# Mutating a nanobody against a Vibrio HemN C-terminal domain-containing protein

The target was a HemN C-terminal domain-containing protein from Vibrio, possibly a single domain of it, and the binder was a nanobody (VHH).

Target sequence: MQSNLCLQLHSSLHMDSLTLLRYLTLQPMGICHFAEIQSSITDYLSHPIDKVLNTLQSSDCIHLKENRIALTDFGLDFVEMNNYT

Starting nanobody: QVQLVETGGGLVQAGGSLRLSCVASGGIFSTMFMGWFRQAPGKERDFVAGISRGGDRTYYQDSVKGRFTISRDNAKNTVYLQMNSLKPEDTAVYYCKAVESPLPGRRRYEDVWGRGTLVTVSS

Numbering runs sequentially along each chain, without an antibody scheme. All structures and outcomes here were computed, and none was tested experimentally.

## The site

The site was largely helical. Target F74, F78 and M81 offered a hydrophobic surface, bordered by the acidic D60, D77 and E80 and the polar H14, S59 and N82. The starting nanobody met it with all three CDR loops and with framework residues F37, F47 and Q61. Each mutant was made from the best design so far and compared with it.

## R53→G

Binder R53, in CDR2, formed a salt bridge with target D77. Replacing it with glycine was strongly disfavored by the calculation, and the mutant could not be placed reliably on the target. Glycine removes the positive charge and loosens the backbone, and either could have contributed.

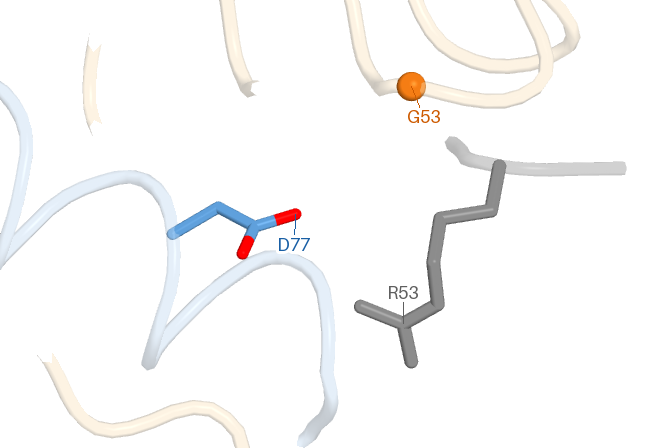
R53→G near target D77, with the old side chain in gray, the new residue in orange and the target in blue. Here and below, any dashes link polar atoms that lie close in one sampled model; the text counts only contacts that most of the models share.

## V99→I

Binder V99, in CDR3, rested against target E80 and M81. With isoleucine there, predicted binding was greatly reduced. No dependable binding arrangement emerged. Isoleucine is only one carbon larger, which suggests that valine already filled the available space.

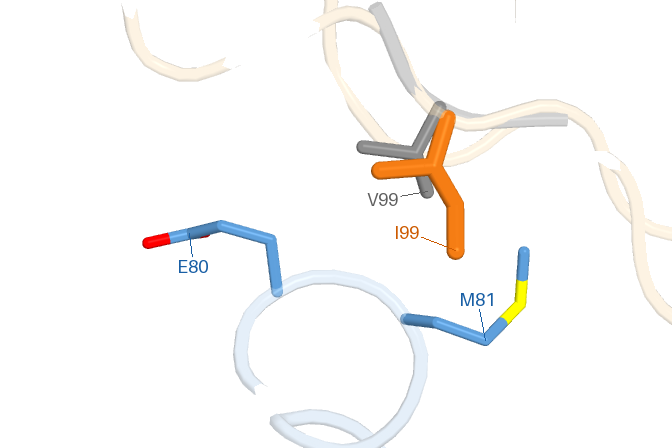
V99→I overlaid on the earlier pose, with target E80 and M81.

## G105→R

Binder G105, in CDR3, had no consistent contact with the target. Arginine left predicted binding essentially unchanged, so it was not kept. It found no steady partner either, and a charge probably adds little without one, even near an acidic site.

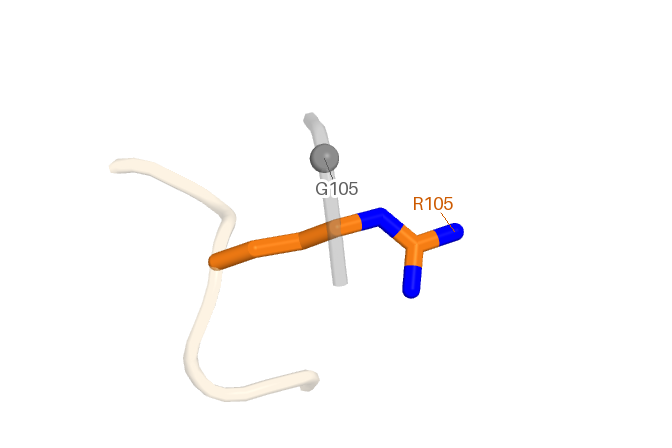
G105→R with the old binder overlaid on the new pose and no target residue in range.

## V99→R

Arginine replaced binder V99, the valine against target E80 and M81. This was expected to reduce affinity sharply, and the docking became uncertain. Although arginine could in principle pair with E80, its bulk probably did not fit, as with isoleucine.

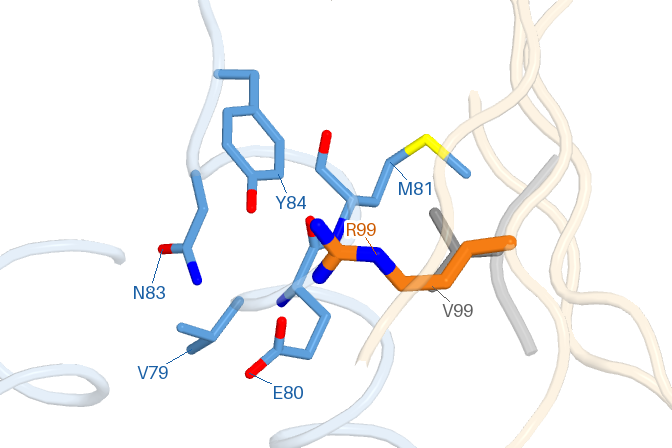
V99→R overlaid on the earlier pose, with target residues including E80, M81 and Y84.

## Y59→H

Binder Y59, in CDR2, lay against target S59 and F78. Histidine was favored by the calculation, and this mutant became the best design so far. H59 kept both contacts, added a hydrogen bond to target S59 and also reached target F74. Its smaller ring, with nitrogens able to hydrogen bond, seemed well suited to the boundary between a serine and an aromatic patch.

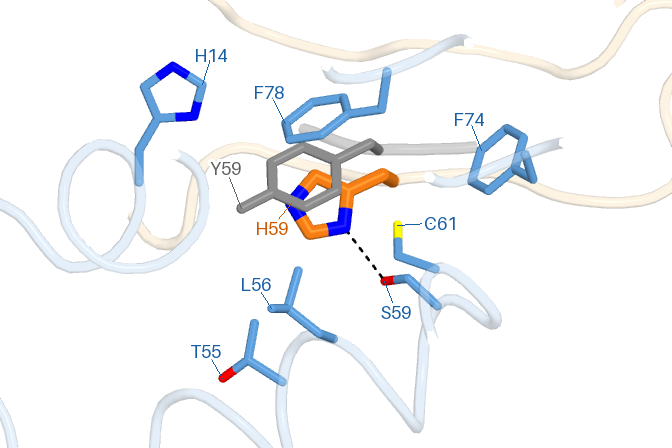
Y59→H among target residues including S59, F74 and F78.

## G35→Q

Binder G35, at the end of CDR1, only grazed target M81. Predicted binding fell steeply with glutamine, and no reliable complex was obtained. The absence of a side chain may have been what left room for the target's methionine.

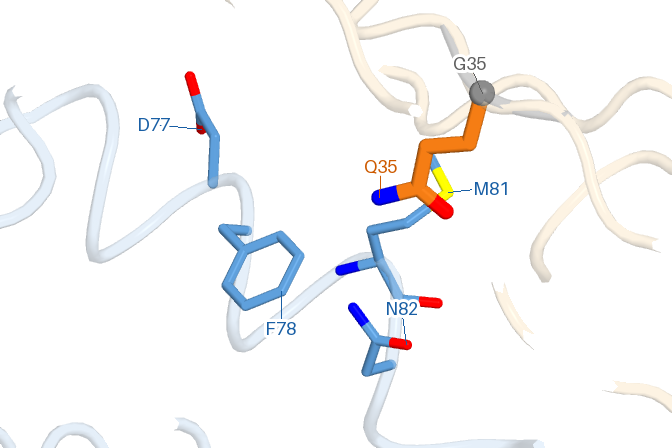
G35→Q overlaid on the earlier pose, with target D77, F78, M81 and N82.

## M34→Y

Binder M34, in CDR1, made marginal contact with target M81. The calculation strongly disfavored tyrosine and gave no trustworthy placement. Such a slight contact does not explain the loss. This residue usually points into a nanobody's core, where a rigid ring might displace neighbors such as binder F33.

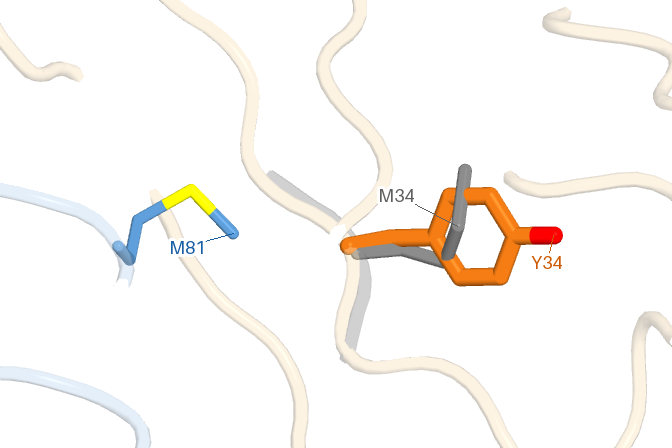
M34→Y overlaid on the earlier pose, with target M81.

## D111→E

Binder D111, in CDR3, sat against target Y84. Glutamate was expected to reduce affinity substantially, and the binding mode was no longer well defined. Since the charge was the same, the extra length was the likely problem, either against the target or within the loop.

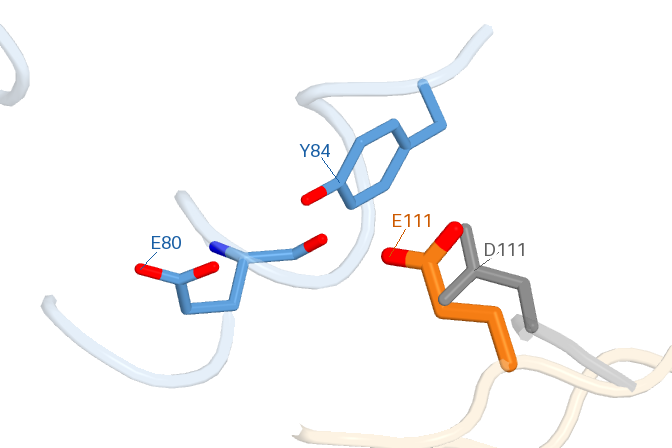
D111→E overlaid on the earlier pose, with target E80 and Y84.

## G35→A

Alanine added a methyl group to binder G35, which had brushed target M81. Predicted binding was reduced. The nanobody docked differently, with A35 lightly touching target Y84 instead. Together with the larger loss from glutamine, this suggested that the original arrangement had little room for any side chain here.

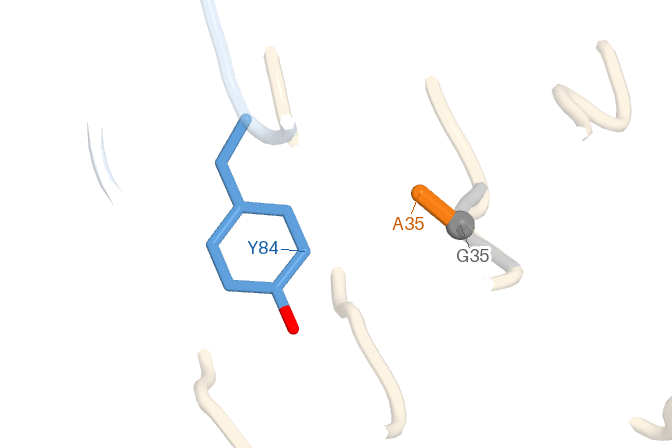
G35→A with the old binder overlaid on the new pose, beside target Y84.

## R53→A

Binder R53, the salt-bridge partner of target D77, was shortened to alanine. The mutant was heavily disfavored by the calculation and had no convincing docked position. Alanine lacks glycine's unusual flexibility, so the two results pointed to the lost arginine side chain, and probably its salt bridge, as the common cause.

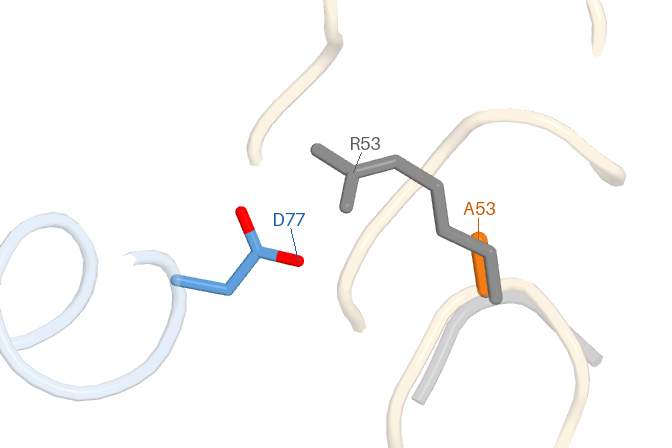
R53→A overlaid on the earlier pose, with target D77.

## P102→L

Binder P102, in CDR3, did not consistently touch the target. Leucine made no appreciable difference to predicted binding and was not carried forward. It too stayed out of steady contact, and the loop apparently did not depend on proline's rigidity here.

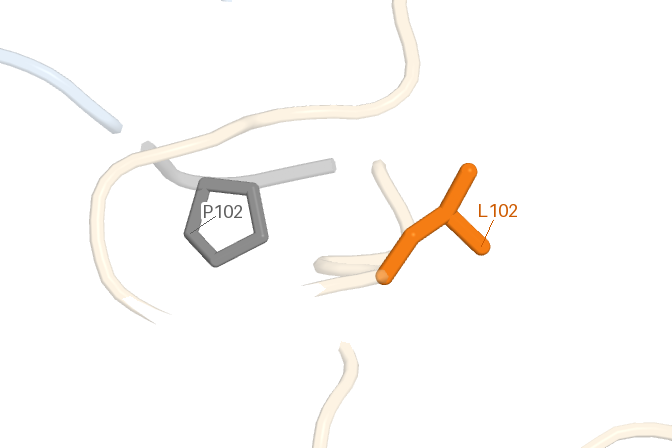
P102→L with the old binder overlaid on the new pose and no target residue in range.

## I51→V

Binder I51, in CDR2, just reached target F74. Predicted binding was about the same with valine, and isoleucine was retained. V51 made the same glancing contact, so the deleted carbon probably contributed little to the interface.

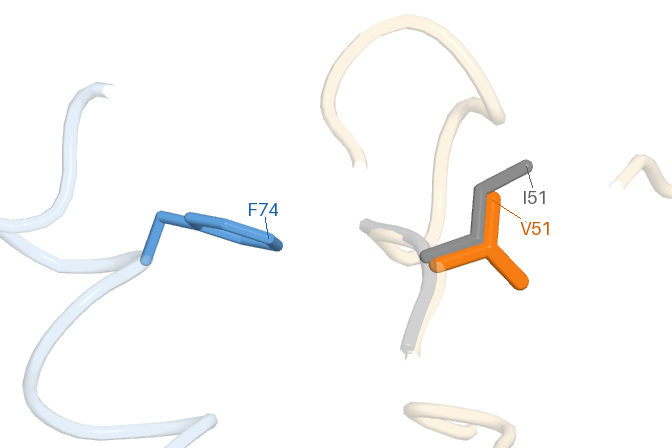
I51→V beside target F74.

## S52→R

Binder S52, in CDR2, was nestled against target F74. Arginine was expected to reduce affinity greatly. The model could not settle on a complex, probably because a long side chain crowded the phenylalanine, whatever the attraction of nearby acidic residues.

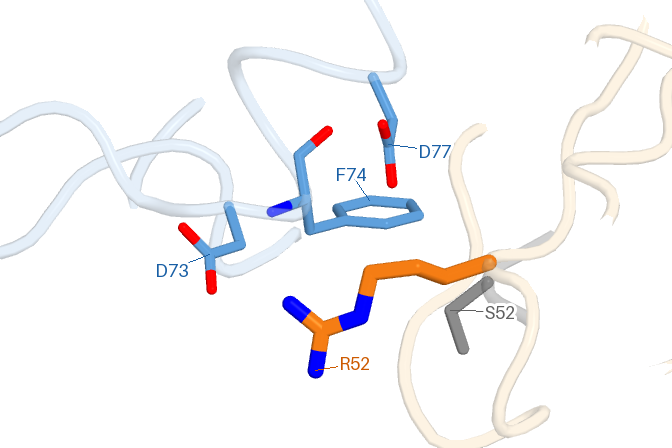
S52→R overlaid on the earlier pose, with target D73, F74 and D77.

## H59→S

Binder H59 hydrogen bonded to target S59 and lay against target F74 and F78. With serine, predicted binding was much reduced and the nanobody's placement became unreliable. Serine can hydrogen bond but is short and cannot cover the phenylalanines. Across the residues tried, a ring seemed necessary, with histidine the better fit.

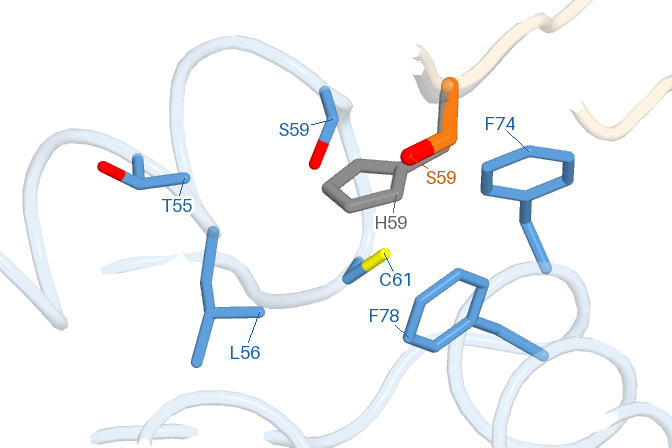
H59→S among target residues including S59, F74 and F78.

## F33→Y

Binder F33, in CDR1, sat centrally against target F74, D77, F78 and M81. Tyrosine was strongly disfavored by the calculation, which yielded no dependable complex. The added hydroxyl probably entered a tight, mostly hydrophobic space without a suitable hydrogen-bond partner.

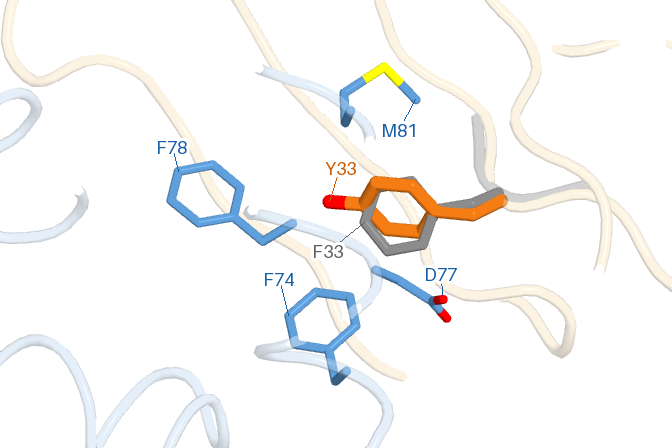
F33→Y among target F74, D77, F78 and M81.

## S52→H

Histidine replaced binder S52, the serine against target F74. Predicted binding dropped sharply, with no well-supported docking. Histidine and arginine differ in shape and charge but are both much larger than serine, making limited space the simplest explanation for both.

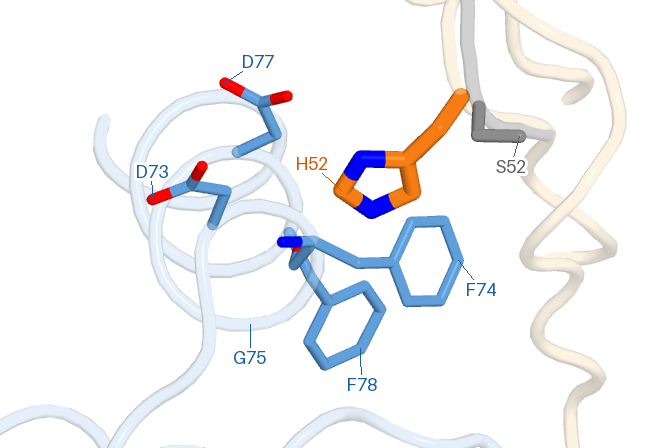
S52→H overlaid on the earlier pose, with target residues including F74, D77 and F78.

## E100→W

Binder E100, in CDR3, had no lasting contact with the target. Tryptophan was expected to enhance affinity, and the mutant, which also carried H59, became the best design so far. W100 made no steady contact itself, but binder Y109 now lay against target D77 and hydrogen bonded to it. The effect thus appeared indirect: tryptophan may have repositioned CDR3, and removing a negative charge near an acidic surface may also have helped.

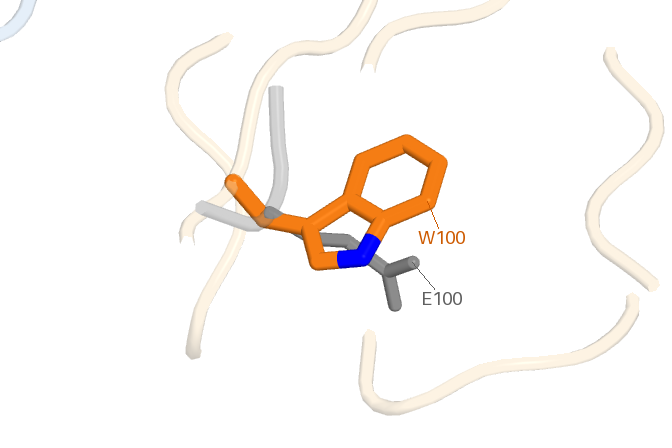
E100→W, with no target residue close enough to be drawn.

## R57→K

Binder R57, in CDR2, formed a salt bridge with target D60 and leaned on target F74. Predicted binding was improved by lysine, which joined H59 and W100 in the best design so far. K57 preserved the same interactions, so the contacts do not explain the gain. Its slimmer tip may simply have fitted more easily.

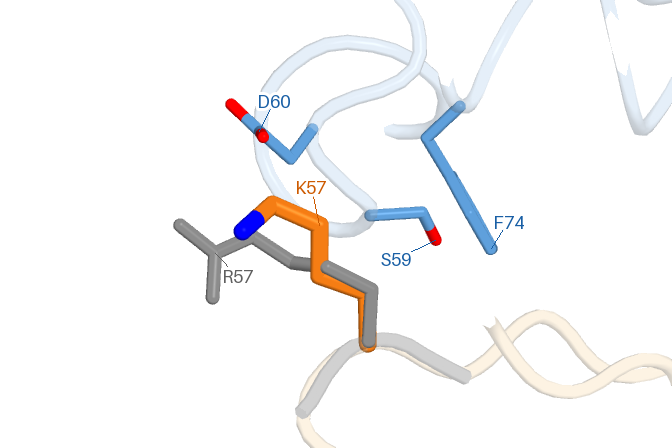
R57→K beside target S59, D60 and F74.

## Y109→W

Binder Y109, in CDR3, lay along target L76, D77 and E80 and hydrogen bonded to D77. The calculation strongly disfavored tryptophan. W109 still touched D77 and E80 but lost the hydrogen bond and the L76 contact, and binder R106 no longer rested against D77. Binder K97 gained a hydrogen bond to the backbone of target N83, evidently too little to compensate. The larger ring, lacking tyrosine's hydroxyl, probably disturbed the arrangement around D77.

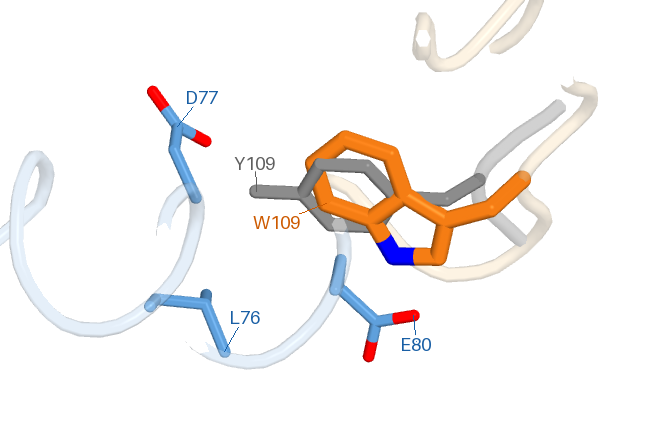
Y109→W beside target L76, D77 and E80.

## The final design

The best design overall carried Y59→H + R57→K + E100→W. Its predicted binding was greatly improved over the start, although the modelled interface was only moderately confident.

Final nanobody: QVQLVETGGGLVQAGGSLRLSCVASGGIFSTMFMGWFRQAPGKERDFVAGISRGGDKTHYQDSVKGRFTISRDNAKNTVYLQMNSLKPEDTAVYYCKAVWSPLPGRRRYEDVWGRGTLVTVSS

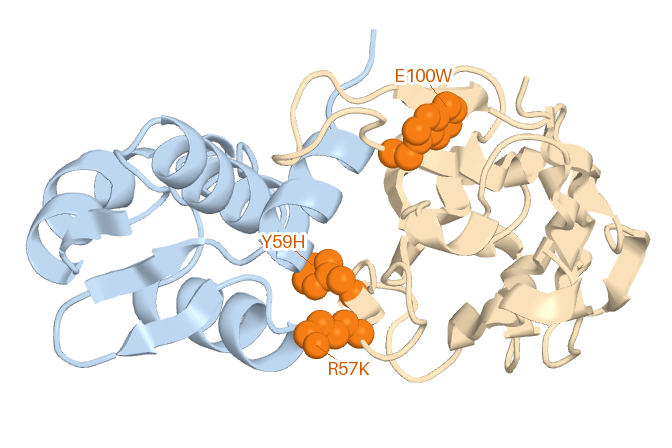
The final complex, with the target in pale blue, the binder in pale orange and the changed side chains as orange spheres.

## What this target wants from a binder

The predictions favored a close, nonpolar fit over target F74, F78 and M81. Binder F33 lay at its center, flanked by V99, F37 and F47, although the last two were never varied. At the edge, binder position 59 did best with histidine, which combined aromatic contact with a hydrogen bond to target S59.

Around this patch, the predictions favored positive charges and hydrogen-bond donors with specific partners. Binder R53 paired with target D77, Y109 hydrogen bonded to the same aspartate, and K57 paired with target D60. Binder R106 formed salt bridges with target D73 and D77, and K97 bonded to the backbone of target M81, though neither was mutated. Tryptophan was preferred to glutamate at binder position 100, apparently for indirect reasons.

The predictions argued against added bulk at binder F33, M34, G35, S52, V99, Y109 and D111, in several cases even a single carbon or hydroxyl, and against cutting R53 or H59 down to a small residue. Binder positions 51, 102 and 105 tolerated the substitutions tried but gained nothing from them.